The target was ActI ORF3, from Micrococcales.

Target sequence: MVAKIGIKDVWAALVEGSGADDANALLADLESKSFDELGYDSLAVLETGLRLRRETNAEVPDAQIAGAQTAQELVDLINLHLPKSTVEETK

Starting binder sequence: SVDAVLARFRASLDRQYEAILELVPGPTDRMRRDLADLVARSKRIVDEFARAGGATDESVRAFIRQVQREFRESLAAILEDHARNR

The predicted pose of the binder on its target:
Amino acid sequence: MVAKIGIKDVWAALVEGSGADDANALLADLESKSFDELGYDSLAVLETGLRLRRETNAEVPDAQIAGAQTAQELVDLINLHLPKSTVEETK
Amino acid sequence: SVDAVLARFRASLDRQYEAILELVPGPTDRMRRDLADLVARSKRIVDEFARAGGATDESVRAFIRQVQREFRESLAAILEDHARNR
């Protein structure tokens, strides 16, 4: 069973992509500000959401990920689409 | 400066164009055209803002946030259309 994610997961994905020096300040900003207010462009948001989708196996379309305006919106989007049960893929 | 910030933002739109096309699987000519049109429209908006003059640091930040918001919304629509048409 895949656990729900939170703002910390978005923060971790963004830090992994950018290597930000202000990791703790950035986490607080994610809780209170939009991606636009923080200066993240559409590419950064898309990359972050795609990473989270891959890690959680959430069935979230690219379009919805690209349109997320806040970290909380991205969290809600991923959690809404989490698989109901873990099903191992076989080939 | 205000001019430097605007120029940097304007240039970032080209970088976003290239990177998005690398991240999204199976881009079609339609998707490429729609994304290119979005970038061109966004650049025209930036150029009009720069030409108007009188910008402050605060007004430039607010302007860039608005353009980024609109770009994100339009990108989402392009990707939704792409998924529907494959």

All structures and effects on binding described here were computed by a prediction model, and none was measured in the laboratory.

The first variant carried Q68F, replacing a glutamine in the binder's third helix that lightly touched Asp36, Gly39, Tyr40 and Asp41 of the target. The predicted effect was negative. The variant could not be placed on the target with confidence, perhaps because a bulky, nonpolar ring suited this acidic patch poorly.

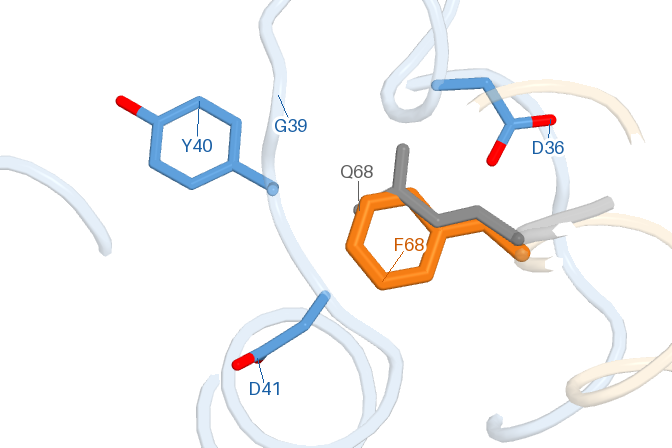
Q68F near target Asp36, Gly39, Tyr40 and Asp41, with the old side chain in gray, the new one in orange and the target's residues in blue. Throughout, dashed lines are the polar contacts of just the one model drawn; the discussion ignores those that don't recur across predictions.

R72Y altered the next turn of that helix. The binder's Arg72 formed a salt bridge with the target's Asp36, hydrogen-bonded to the backbone of Tyr40, and packed against Ala66 and Gly67. The substitution was predicted to diminish binding sharply. No reliable binding arrangement emerged, probably because tyrosine lacked the charge needed to pair with the aspartate.

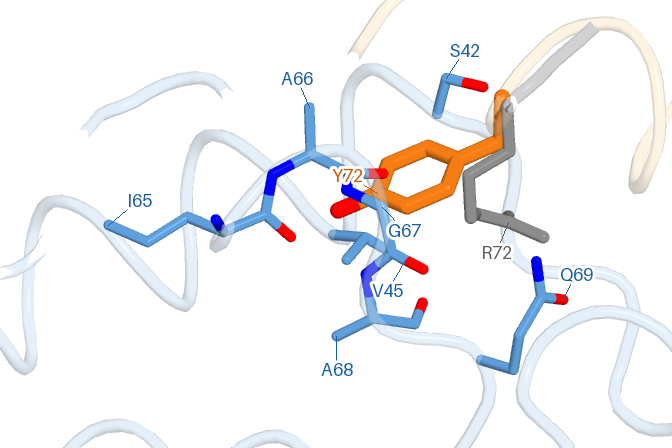
R72Y, with the variant laid onto the parent's pose, among target Ser42, Val45, Ile65, Ala66, Gly67, Ala68 and Gln69.

F71I/L79H changed two hydrophobic residues of the third helix: Phe71, which rested against target Ser42, and Leu79, which lay on target Asp62 and Ala63. The predicted effect was strongly negative, and the binder's placement became uncertain. Losing the aromatic surface or the leucine's nonpolar fit could have been responsible, but the two could not be separated.

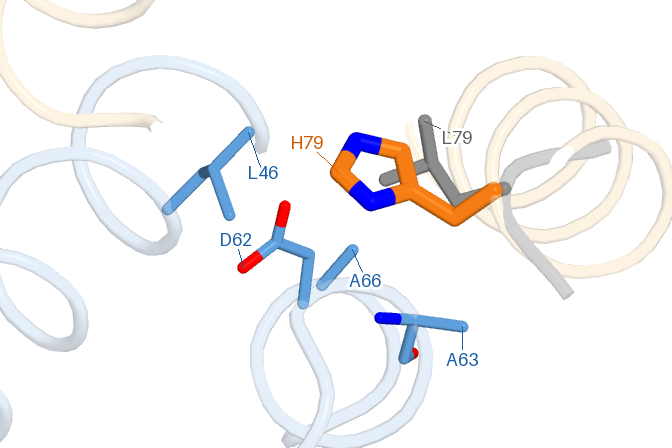
L79H beside target Leu46, Asp62, Ala63 and Ala66.

L79W enlarged that same leucine, the one against target Asp62 and Ala63, without any accompanying change. Predicted binding fell steeply. The model again found no dependable complex. Since tryptophan is also hydrophobic, the site seemed to depend on the size and shape of the side chain.

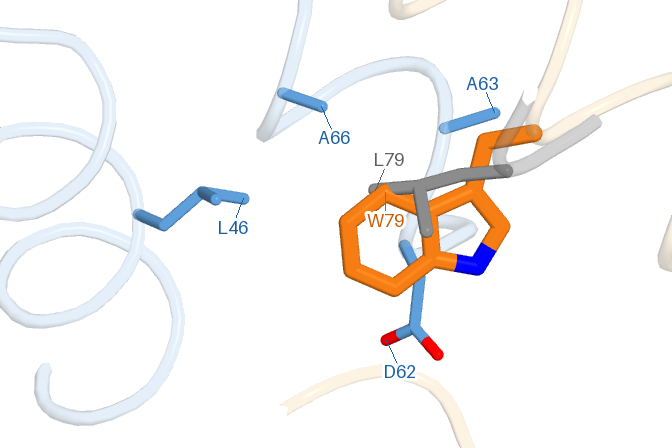
L79W beside target Leu46, Asp62, Ala63 and Ala66.

R72F put phenylalanine in place of the arginine that engaged the target's Asp36, Tyr40 backbone, Ala66 and Gly67. This was predicted to diminish binding greatly, and no convincing pose remained. The similar outcomes with and without a ring hydroxyl suggested that aromatic packing could not replace arginine's charge and hydrogen bonding.

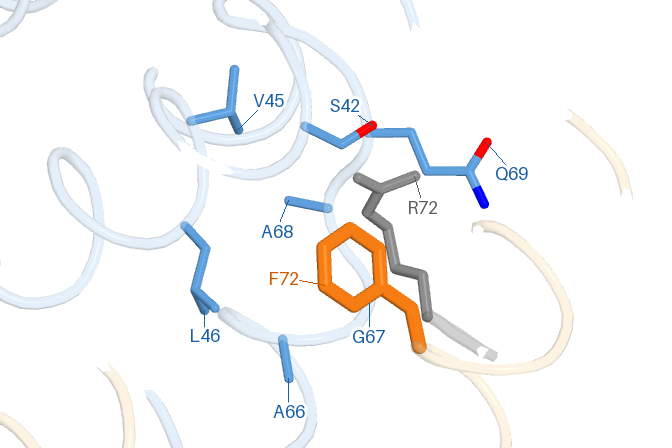
R72F among target Ser42, Val45, Leu46, Ala66, Gly67, Ala68 and Gln69.

E73K reversed the charge of a third-helix glutamate that only grazed the target's Gln69. The predicted effect was neutral, and the parent was retained. Lysine made the same faint contact, so the sign of the charge apparently mattered little at this edge of the interface.

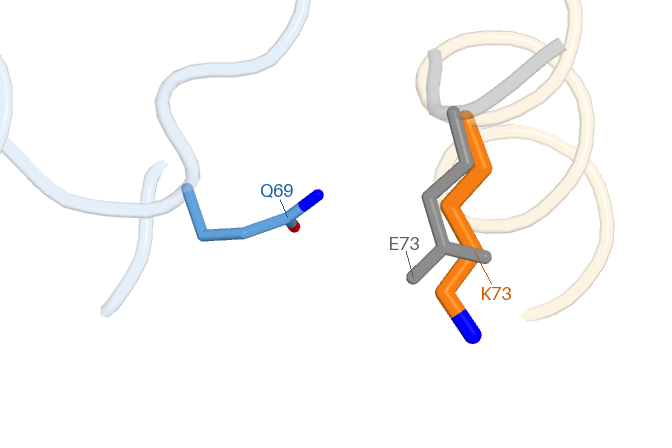
E73K next to target Gln69.

P25K replaced a proline in the loop after the binder's first helix, where it brushed the target's Asp62. The substitution was predicted to boost binding, and this variant became the parent. Lysine held no lasting contact with the target, and the hydrogen bond from binder Gln16 to the backbone of target Ser42 disappeared, so the contacts did not explain the gain. A more flexible loop or a broad attraction to the acidic target may have helped.

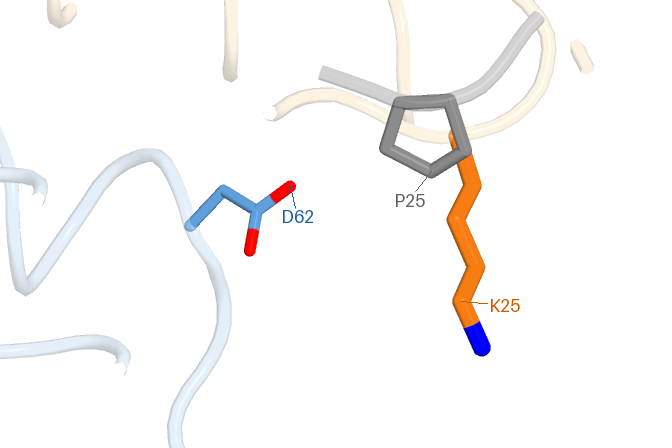
P25K near target Asp62.

On this parent, Q68E gave a negative charge to the glutamine that skimmed target Gly39, Tyr40, Asp41 and Ser42. Its predicted effect was negative. Glutamate kept only a faint contact with target Ser42, although binder Gln16 gained a hydrogen bond to the backbone of target Leu43 and binder Arg72 came to rest on target Ser42. Repulsion from the target's Asp41 was a plausible cause. Taken with Q68F, the result suggested a preference for an uncharged, polar side chain.

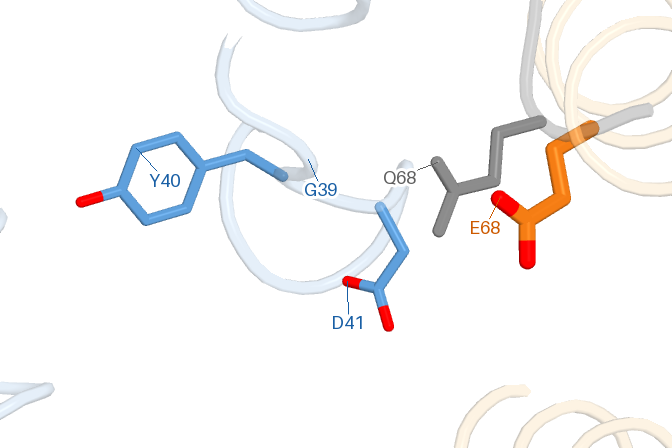
Q68E beside target Gly39, Tyr40 and Asp41.

R86Q changed the binder's C-terminal residue, an arginine with no persistent target contact. The predicted effect was positive, and the substitution joined P25K in the parent. Glutamine likewise stayed clear of the target, but binder Gln16 recovered its hydrogen bond to the backbone of target Ser42. Any influence was presumably indirect, and the contacts did not reveal how it arose.

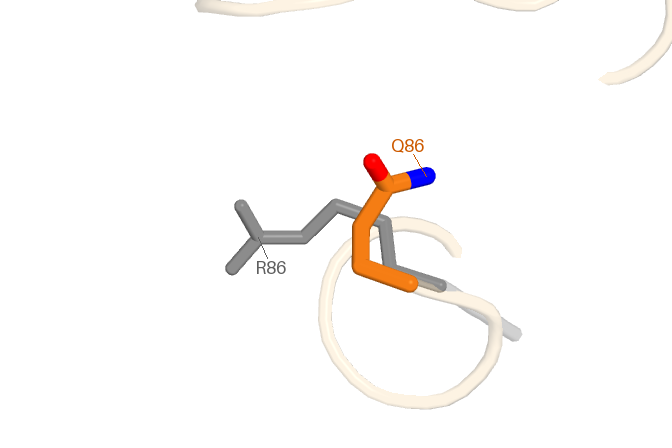
R86Q, with no target residue close enough to be drawn.

Q16H/R65H introduced histidine into both contacting helices. Gln16, in the first, packed against target Asp41 while bonding to the Ser42 backbone, and Arg65, in the third, lay against target Asp36 and Glu37. The pair was predicted to diminish binding severely. The binder shifted, with His16 meeting target Leu43 and Ala44 and hydrogen-bonding to Glu47, and His65 resting on target Gly39. Binder Leu13, Ala19 and Ile20 found new contacts with target Leu43, Glu47 and Leu50, respectively. However, binder Ala19 left target Leu43, Leu23 left target Leu46, and Arg72 lost its bond to the target's Tyr40 backbone. The new contacts apparently did not make up for the old, though this variant could not show which histidine was responsible.

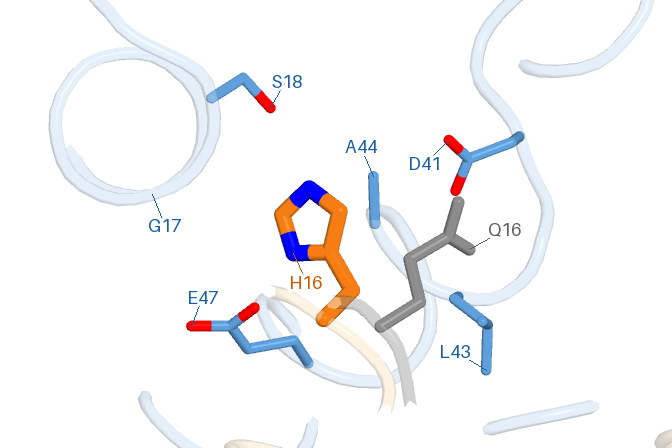
Q16H, with the parent laid onto the new pose, near target Gly17, Ser18, Asp41, Leu43, Ala44 and Glu47.

R65E/L79E substituted glutamate for the arginine on target Asp36 and Glu37 and for the leucine on target Asp62 and Ala63. A large negative effect was predicted, with no trustworthy placement of the binder. Each substitution would have brought an acid up against target acids, so repulsion at either site could have contributed.

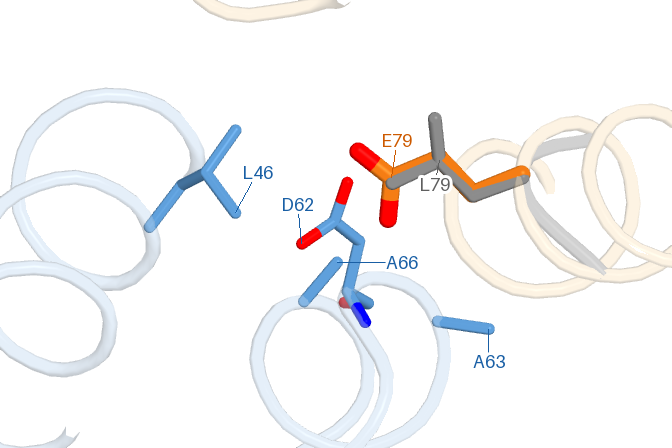
L79E, with the variant laid onto the parent's pose, beside target Leu46, Asp62, Ala63 and Ala66.

E73L/E80I made two third-helix glutamates hydrophobic. These had only marginal contacts, Glu73 with target Gln69 and Glu80 with target Ala63. The predicted effect was heavily negative. Both new residues remained just as peripheral, while binder Ile20 lost the packing it had in the parent against target Leu46. The added nonpolar surface seemed to find nothing to bury against, but the contacts explained little of so large a decline.

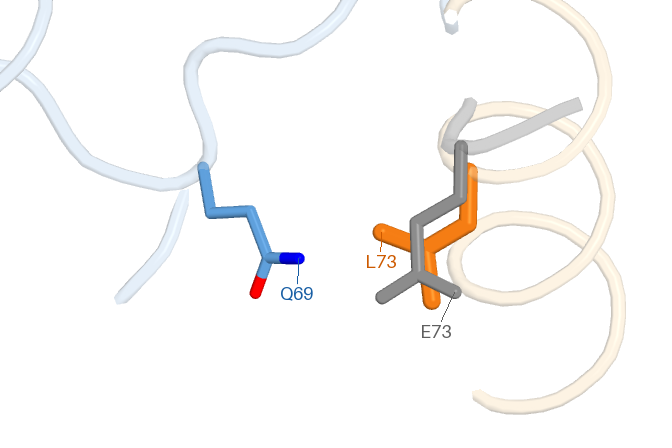
E73L next to target Gln69.

L23V shortened a first-helix leucine that packed against the target's Leu46, Glu47 and Leu50. Binding was predicted to diminish substantially. Valine still reached both target leucines but no longer Glu47, and the salt bridge between binder Arg69 and target Asp36 was lost. The shorter, beta-branched side chain, which is also less favorable in a helix, probably filled this largely hydrophobic patch less well.

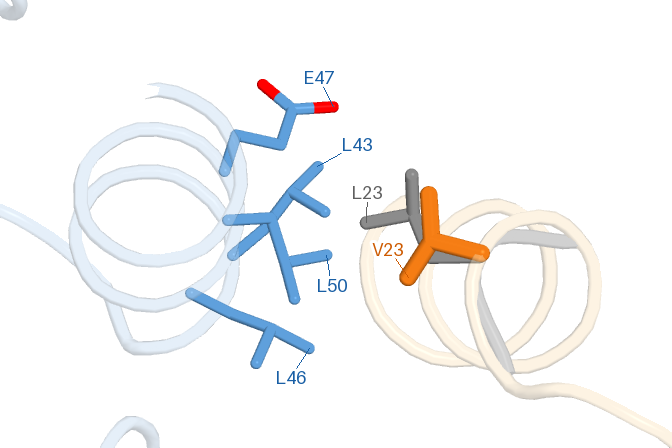
L23V facing target Leu43, Leu46, Glu47 and Leu50.

A19G/E80A trimmed two side chains, the first-helix alanine that sat on target Leu43 and the third-helix glutamate that grazed target Ala63. Together they were predicted to boost binding, and both were carried into the parent. Gly19 and Ala80 only brushed those same partners, but binder Gln68 now packed against target Asp41 and hydrogen-bonded to Ser42. The bridge from binder Arg69 to target Asp36 was lost here too, suggesting that it was dispensable. Smaller side chains may have let the helices settle better, or removing an acid may have eased repulsion, but neither substitution was tested alone.

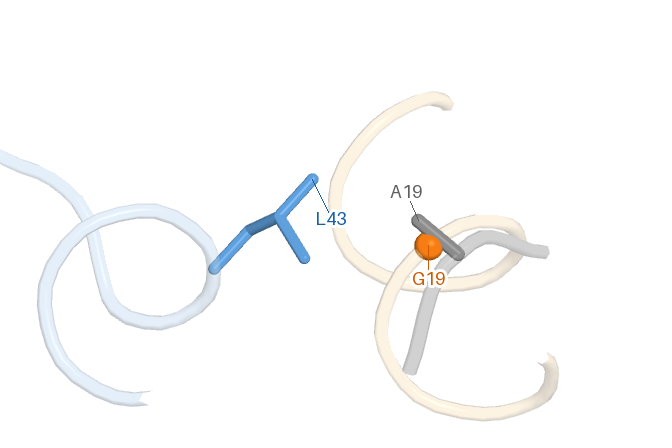
A19G next to target Leu43.

Q16H was then made by itself, replacing the glutamine that contacted target Asp41 and the Ser42 backbone. The predicted effect was strongly negative. The binder again moved, with His16 against target Gly17, Leu43 and Ala44 and hydrogen-bonded to Glu47. Binder Ser12 bonded to target Asp41, and Leu13 and Ile20 met target Leu43 and Glu47, respectively. As before, binder Leu23 parted from target Leu46, and Arg72 lost its bond to the target's Tyr40 backbone. This histidine was thus enough to displace the binder, which suggested that glutamine's flexible amide helped hold it in register.

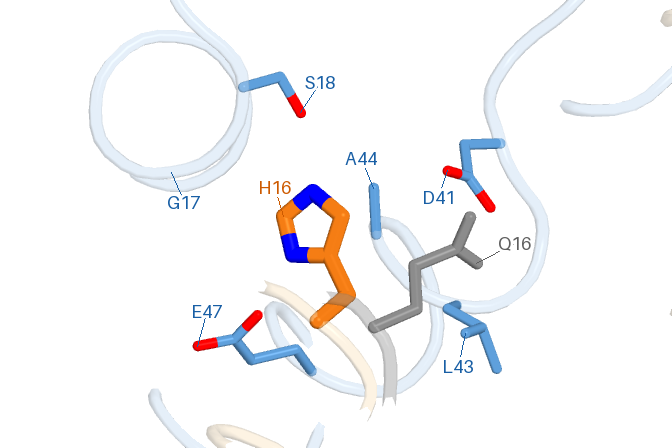
Q16H alone, with the parent laid onto the new pose, near target Gly17, Ser18, Asp41, Leu43, Ala44 and Glu47.

A76D replaced a third-helix alanine that lightly touched target Ala63 and Gly67. It was predicted to diminish binding by a wide margin. Aspartate made only glancing contacts with these two residues and with target Ala66. It probably placed a charge with no partner against a mostly nonpolar surface, and may also have weakened the helix.

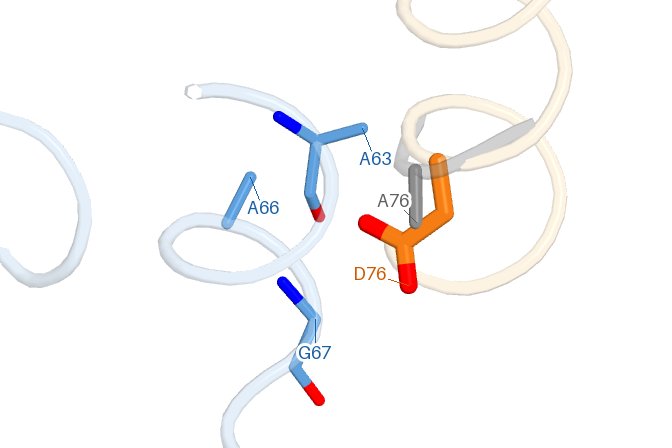
A76D facing target Ala63, Ala66 and Gly67.

The best design overall carried A19G/P25K/E80A/R86Q. Its interface was modelled with confidence, and its predicted binding was far better than that of the starting design.

Final binder sequence: SVDAVLARFRASLDRQYEGILELVKGPTDRMRRDLADLVARSKRIVDEFARAGGATDESVRAFIRQVQREFRESLAAILADHARNQ

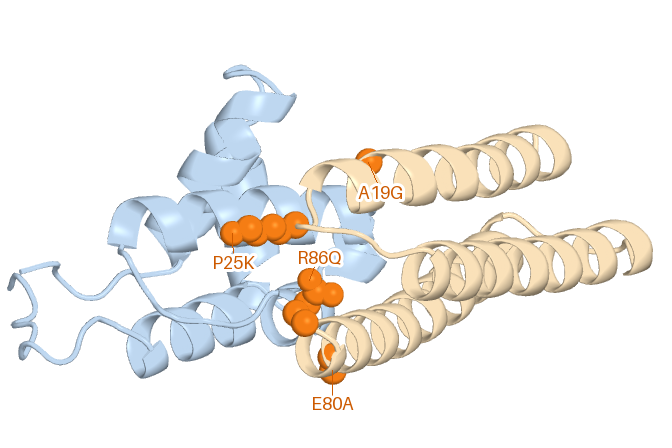
The whole final complex, with the target in pale blue, the binder in pale orange and the side chains that differ from the start as orange spheres.

The predictions favored a binder that met the target's acidic stretch from Asp36 to Asp41 with basic or neutral polar side chains. Binder Arg72 was central, pairing with target Asp36 and bonding to the Tyr40 backbone. Binder Gln16 and Gln68 each packed on target Asp41 and hydrogen-bonded to Ser42. Binder Arg65 lay against target Asp36 and Glu37, although it was never changed alone.

Beside this polar region, the predictions favored well-fitted hydrophobic residues, especially binder Leu23 on target Leu46, Glu47 and Leu50, and binder Leu79 on target Asp62 and Ala63. Binder Ile20 on target Leu43 and Leu46, Phe71 on target Ser42, and Leu75 on target Ala66 added to this packing, though their individual importance was not established. Small residues suited binder position 76 and, as a pair, positions 19 and 80, while Lys25 and Gln86 helped without steady target contact.

The predictions argued against aromatic rings at binder positions 68, 72 and 79, histidine at 16, valine at 23, acids at 68, at 76 or jointly at 65 and 79, and large hydrophobic residues jointly at 73 and 80. All the retained substitutions left the main anchoring residues in place and adjusted those around them.